Biochemist: A phenylalanine at the end of a helix, with acidic side chains nearby, marks this site on calmodulin, a calcium sensor, from Sarcocystidae.

The target sequence is: MSSDADIQMAFQDCSEGSKIPAAKVGAAARLAGASPSNGEVAEFAGKMSGGVDLAAFKTFCNATQHKDDDPNDLKELFKAADIGGSGKIGRTAMKNILQGFGEPLTDAEFEAIAKDFLRDNGENVDYAAMMAAIIQS

The starting minibinder is: SRRRLSAAEEAREALWEYFLKGLYEIVKELDPDDEEKLERILEAGKKILKKKFGFDDEELEDVDEFMDKVAKGEGPDLDDFLDDIRRKRRRR

In silico complex, binder last:
Amino acid sequence: MSSDADIQMAFQDCSEGSKIPAAKVGAAARLAGASPSNGEVAEFAGKMSGGVDLAAFKTFCNATQHKDDDPNDLKELFKAADIGGSGKIGRTAMKNILQGFGEPLTDAEFEAIAKDFLRDNGENVDYAAMMAAIIQS
Amino acid sequence: SRRRLSAAEEAREALWEYFLKGLYEIVKELDPDDEEKLERILEAGKKILKKKFGFDDEELEDVDEFMDKVAKGEGPDLDDFLDDIRRKRRRR
Repeated sequence: MSSDADIQMAFQDCSEGSKIPAAKVGAAARLAGASPSNGEVAEFAGKMSGGVDLAAFKTFCNATQHKDDDPNDLKELFKAADIGGSGKIGRTAMKNILQGFGEPLTDAEFEAIAKDFLRDNGENVDYAAMMAAIIQS
Repeated sequence: SRRRLSAAEEAREALWEYFLKGLYEIVKELDPDDEEKLERILEAGKKILKKKFGFDDEELEDVDEFMDKVAKGEGPDLDDFLDDIRRKRRRR
């Protein structure tokens, strides 16, 4: 009920004519209370060059809610991957997992945040410190 | 049955592909003799695949089989595996 109302209001606020411009769909979805990743937004917007009508927008918001995402599941994966308890995982693995888990990071945003947490000549990442920084920001 | 995916479904598909790439990066660096660590990593990764991405039992078995081969330095190319999973999920 409130989720549908939030989607409707976001559509009204962001539409131009009868459609949301593709470039605004990510902001509109976040306004509606969805949590799309930057990757989800880019893929969706790229296929909707003519704009996004209400039905497509509602489908996108519902598919990208991510309300069942539990950061403890991600922490468990990182702990399992951190053989020997070093506090680090590989940089490429961290990037791919975060982009897949729905963190709204472009490649450039990942690199900007990760730079302070890179270790071992940039090969590894202090995953706990980086996750804390992402959550707090 | 085959159907065209909506744009939202294709965007979500890119996410689980990124996630599988991340698991691949972890598994390919494991000591091939440490089967217990592989099992723990796959259990944690499959929990996310099931809970977040709705992977069914057949798909999770395919992930297990692929990652077991990756840990041994064997198996198909990652892109071929992703293509196979993508085709199966699109038929659901």

How are its mutants compared?

Structural biologist: Each is set against the parent sequence, meaning the best design so far. All structures and outcomes here come from a prediction model and are untested by experiment.

Biochemist: What does A7→L do in the binder's first helix?

Structural biologist: The predicted effect is strongly negative. Alanine rests against target F44, K47 and M48, whereas the leucine mutant cannot be placed with confidence. There is probably too little room for a branched side chain.

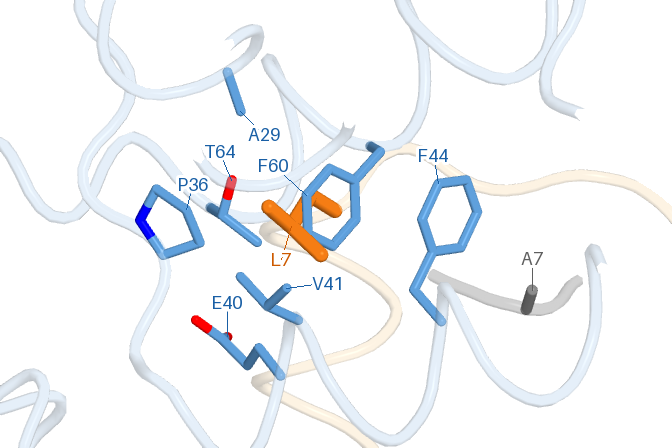
A7→L overlaid on the parent pose near target E40, F44 and F60, with the old side chain gray, the new one orange and target residues blue. Only one of the repeated predictions is pictured each time, with dashes for its possible hydrogen bonds; the description keeps to bonds found in a majority of the models.

Biochemist: And G22→M, further along that helix?

Structural biologist: By the model, this mutant is far less likely to bind. Glycine only grazes target A93, N96 and I97, and methionine leaves no reliable complex. Having no side chain here may let the helices approach closely.

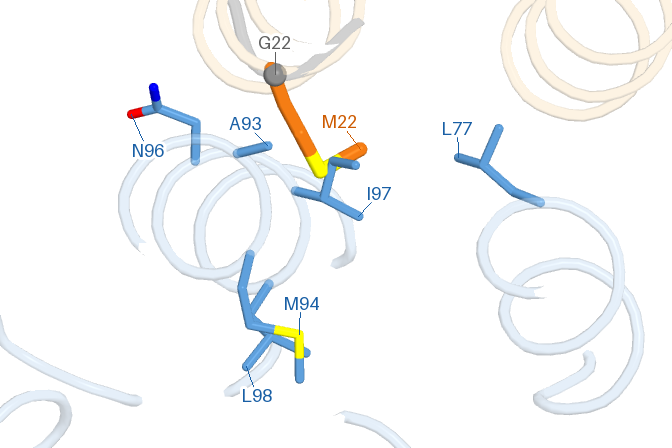
G22→M overlaid on the parent pose near target A93, N96 and I97.

Biochemist: What about I48→M in the second helix?

Structural biologist: It is predicted to weaken binding. Isoleucine lies against target D73, L77 and F101. Methionine trades L77 for L74, and binder K47 stops packing against D73. The stiffer, branched isoleucine seems to fit better.

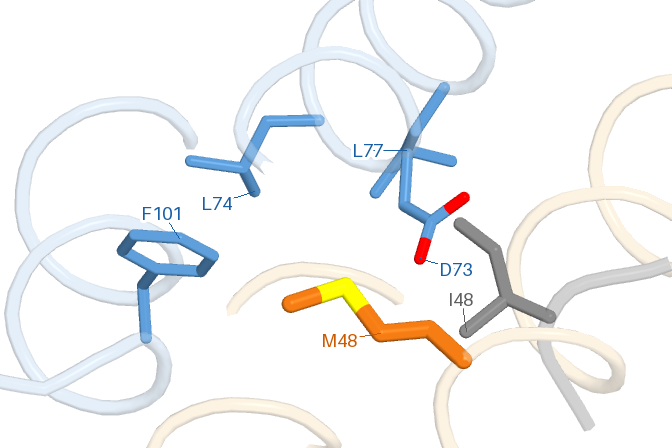
I48→M among target D73, L74, L77 and F101.

Biochemist: One turn on, how does K51→F fare?

Structural biologist: Its predicted effect is negative. Lysine forms a salt bridge with target D73, which phenylalanine cannot do, and the binder's placement becomes uncertain. This acidic patch appears to prefer a positive partner.

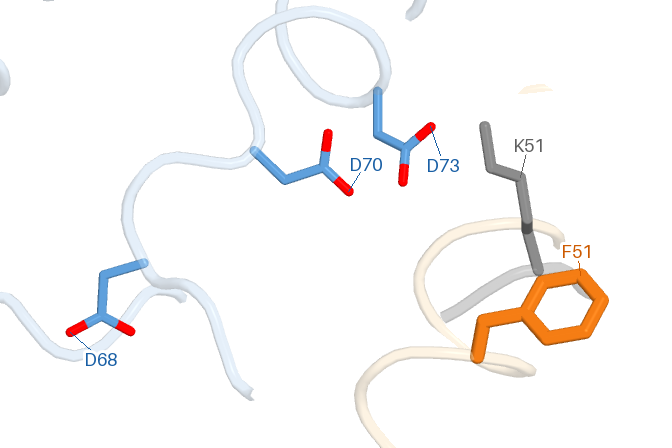
K51→F near target D68, D70 and D73.

Biochemist: And next door, K52→Y?

Structural biologist: The model makes binding less likely. Lysine pairs with target D69, leans on F101 and hydrogen-bonds to its backbone. Tyrosine yields no dependable arrangement, perhaps because it lacks the charge.

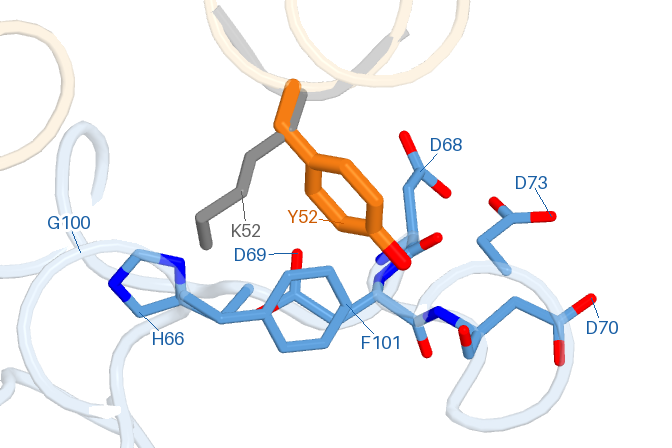
K52→Y overlaid on the parent pose near target D69 and F101.

Biochemist: What happens with A14→G in the first helix?

Structural biologist: Predicted binding is essentially unchanged, so alanine stays. Its contact with target E43 disappears while binder L15 picks up target P104, suggesting this methyl group matters little.

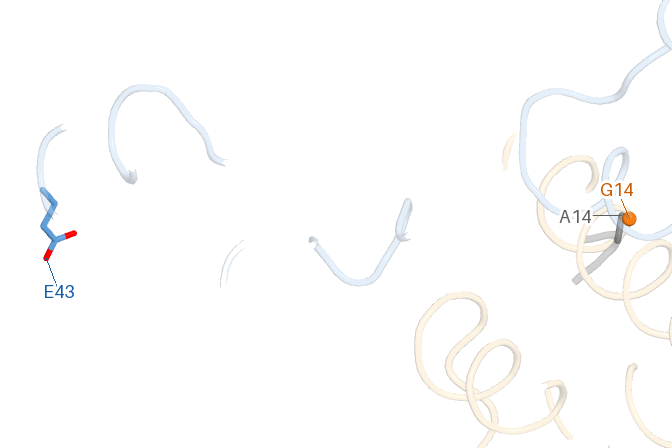
A14→G beside target E43.

Biochemist: How about R12→H + F19→W + A44→Y?

Structural biologist: Together they are predicted to weaken binding greatly. In the parent sequence, R12 hydrogen-bonds to the backbone of target A63, F19 meets target L77 and I97, and A44 also meets L77. The mutant has no trustworthy pose. Crowding around L77 is plausible, but no single substitution can be blamed.

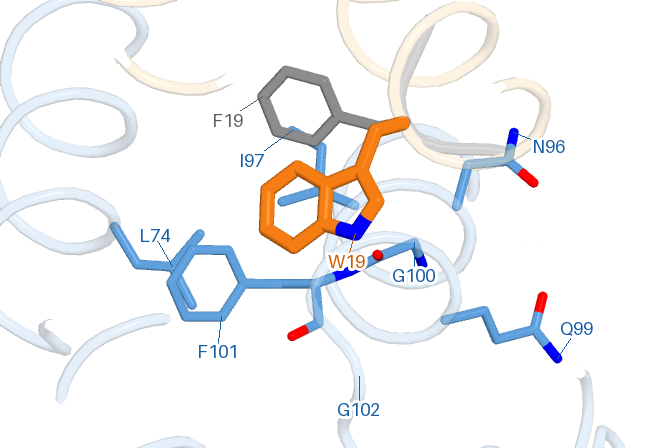
F19→W overlaid on the parent pose near target L74, I97 and F101.

Biochemist: And S6→W + A7→E + K52→A?

Structural biologist: The predicted effect is very negative. Binder S6, in a loop, only brushes target T59, but A7 sits against target F44, K47 and M48, and K52 bridges to target D69. No convincing complex remains. Added bulk or altered charge could each contribute.

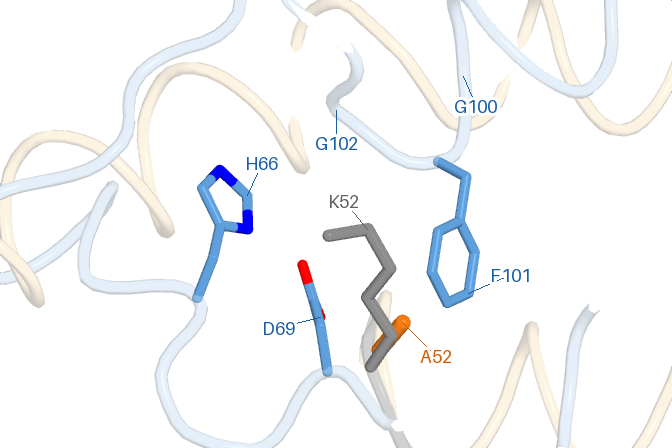
K52→A overlaid on the parent pose near target D69 and F101.

Biochemist: What does I48→W do?

Structural biologist: Binding becomes much less likely, by the model. Isoleucine's fit against target D73, L77 and F101 gives way to an uncertain placement. As with methionine, being hydrophobic seems insufficient without a matching shape.

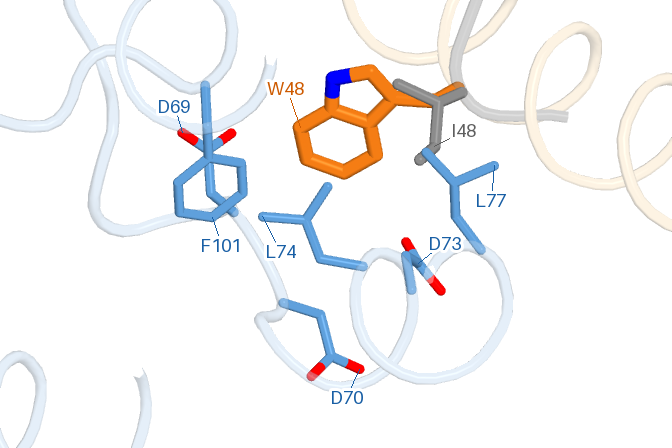
I48→W near target D73, L77 and F101.

Biochemist: And A44→P, also in the second helix?

Structural biologist: This is predicted to strengthen binding, and it becomes the parent sequence. Alanine touches only target L77, while proline also reaches E76. The pose shifts, and binder K47 stops packing against target D73. Proline often disrupts helices, but its compact ring may suit this surface.

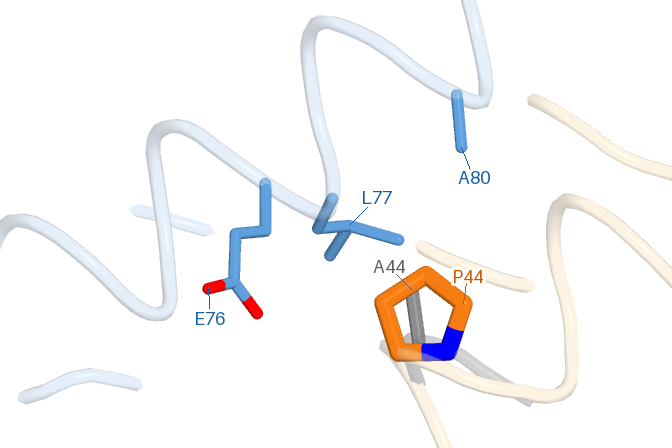
A44→P near target E76, L77 and A80, with the old binder overlaid on the new pose.

Biochemist: What about Y18→N in the first helix?

Structural biologist: The predicted effect is positive, so asparagine is carried forward. The binder repositions, though both the large ring and the small amide lie against target Q99. The contacts alone do not explain the gain.

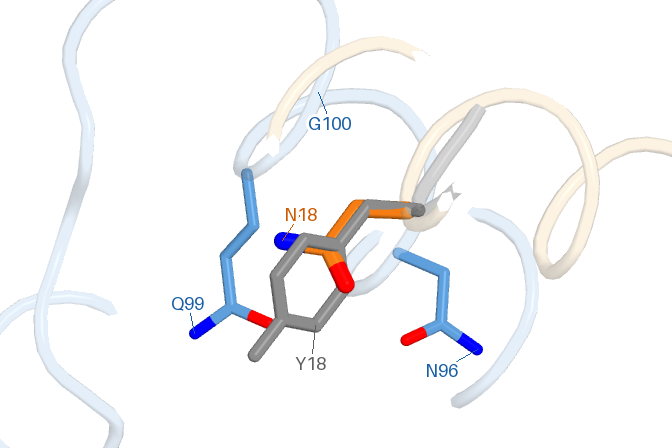
Y18→N beside target N96, Q99 and G100.

Biochemist: And K88→R in the fourth helix?

Structural biologist: It is neutral in the prediction and is not kept. Neither side chain holds a contact with the target, although binder I48 loses touch with target L77.

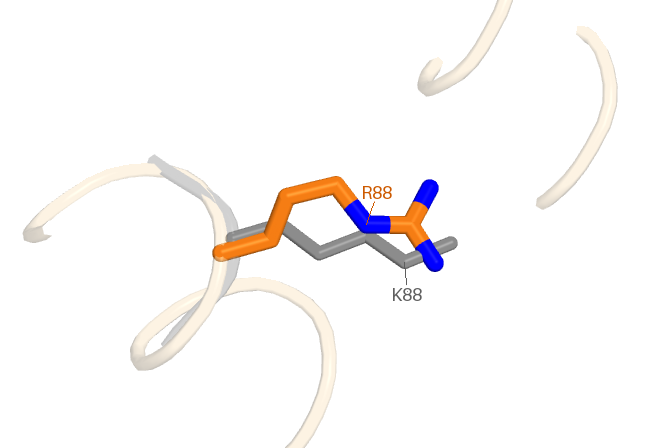
K88→R, with no target residue close enough to draw.

Biochemist: How does L15→R fare in the first helix?

Structural biologist: The mutant is more likely to bind, by the model, and takes over as parent sequence. Leucine simply rests on target G100. Arginine keeps that contact and adds a salt bridge to target D6 and a hydrogen bond to the G102 backbone. These may outweigh the bridge lost between binder K47 and target E76 as the pose moves.

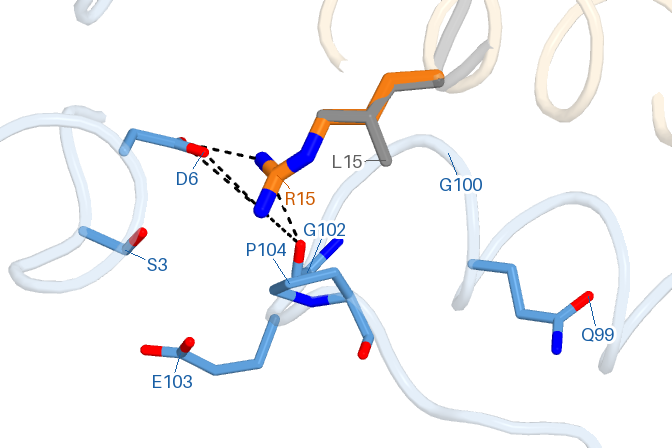
L15→R near target D6, G100 and G102, with the old binder overlaid on the new pose.

Biochemist: What comes of K37→V + I41→A + G54→D?

Structural biologist: The set is predicted to strengthen binding, and all three are kept. In the second helix, valine retains lysine's contact with target I83. Binder I41 presses on target A80 and A81, whereas alanine only skims L77 and A80. Loop position 54 has no lasting contact either way. Binder I26 switches from target A93 to I97, and binder P44 gains A80. Smaller side chains may let the helices settle, but the credit cannot be divided.

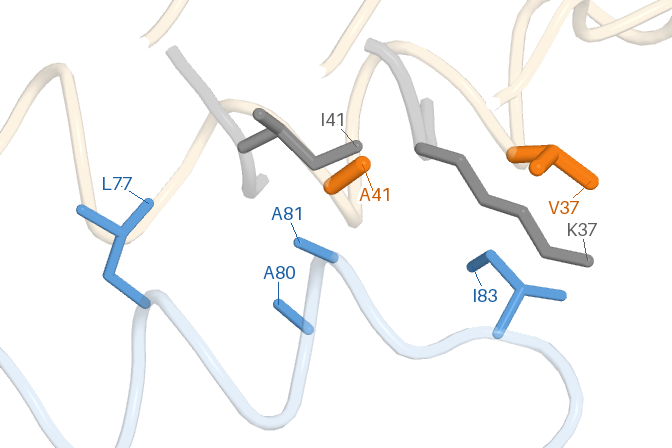
K37→V + I41→A near target L77, A80, A81 and I83.

Biochemist: And R15→A + P44→A + K52→W?

Structural biologist: The predicted effect is sharply negative. In the parent sequence, R15 now hydrogen-bonds to the backbone of target G100, F101 and G102, while alanine merely touches G100. Position 44 keeps only target L77. Tryptophan gains hydrogen bonds to target D73 and the D68 backbone and packs broadly, but gives up lysine's D69 salt bridge and F101 hydrogen bond. The gains apparently fail to cover the combined losses.

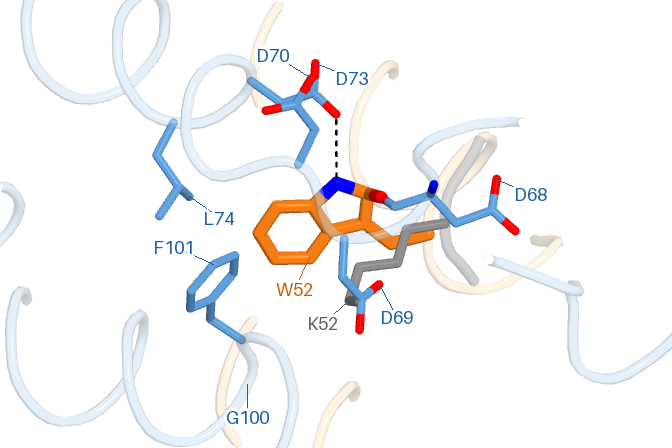
K52→W near target D68, D69, D73 and F101, with the old binder overlaid on the new pose.

Biochemist: What about P44→D alone?

Structural biologist: By the model, it is far less likely to bind. Aspartate still meets target E76 and L77 but loses A80, and its charge probably repels E76. Binder L23 and I48 also lose their hold on L77.

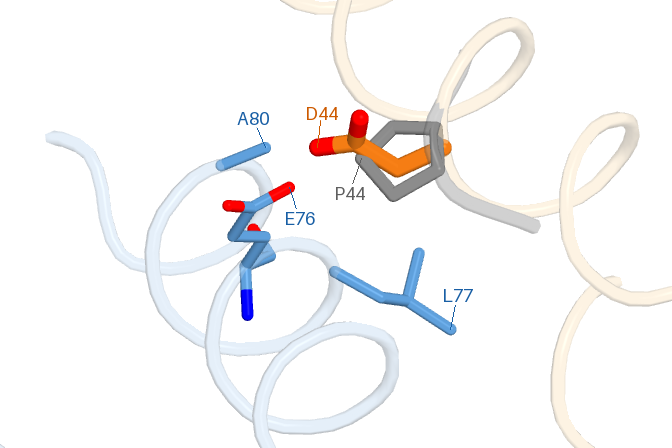
P44→D near target E76, L77 and A80, with the old binder overlaid on the new pose.

Biochemist: How does I48→W behave in this parent sequence?

Structural biologist: It is again predicted to weaken binding severely. Tryptophan keeps target D73 and F101 but loses L77, as does binder L23, and binder K52 loses its contacts with F101. The large ring seems to disturb its neighbors.

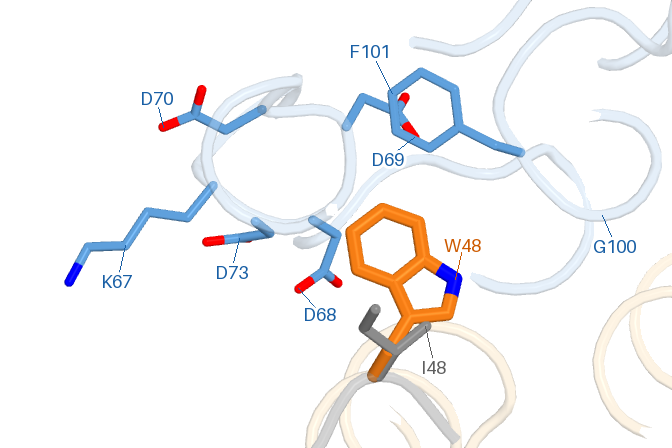
I48→W near target D73 and F101, with the old binder overlaid on the new pose.

Biochemist: And A8→R in the first helix?

Structural biologist: The prediction hardly moves, and alanine stays. Although A8 touches target F60 in the starting design, neither residue engages the target consistently in the current pose.

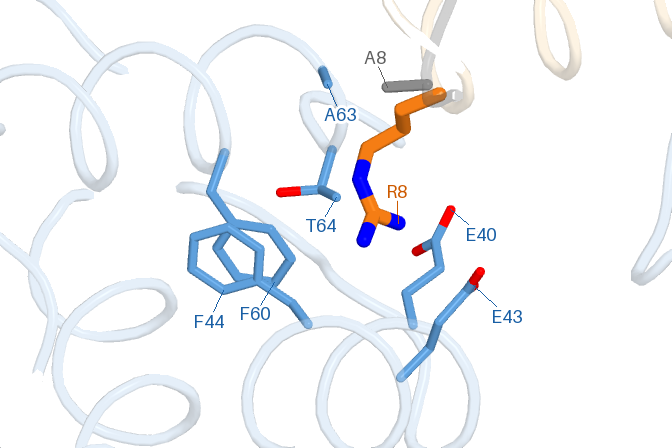
A8→R with target E40, F44 and F60.

Biochemist: Which design is best overall?

Structural biologist: The one carrying L15→R + Y18→N + K37→V + I41→A + A44→P + G54→D. Its interface is confidently modelled, and it is predicted to be far more likely to bind than the start.

Its sequence is: SRRRLSAAEEAREARWENFLKGLYEIVKELDPDDEEVLERALEPGKKILKKKFDFDDEELEDVDEFMDKVAKGEGPDLDDFLDDIRRKRRRR

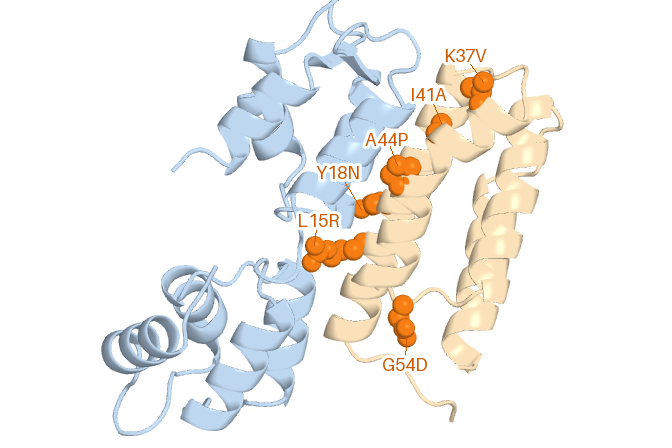
The final complex, with the target pale blue, the binder pale orange and side chains that differ from the start as orange spheres.

Biochemist: So what does this target want from a binder?

Structural biologist: The predictions favor a closely fitted hydrophobic center, with binder F19, L23, I26, P44 and I48 covering target L77, A80, A81, I97 and F101, and binder L30 and V37 meeting target I83. Compact proline does best at 44, and branched isoleucine at 48.

Around that center, they favor positive side chains: binder K47, K51 and K52 facing target D69, D73 and E76, and arginine at 15 donating hydrogen bonds to the target backbone from G100 to G102. Asparagine is preferred to tyrosine at 18.

They argue against a negative charge at binder position 44, methionine or tryptophan at 48, aromatic replacements for the lysines at 51 and 52 and, at least in the starting pose, added bulk at 7 or 22.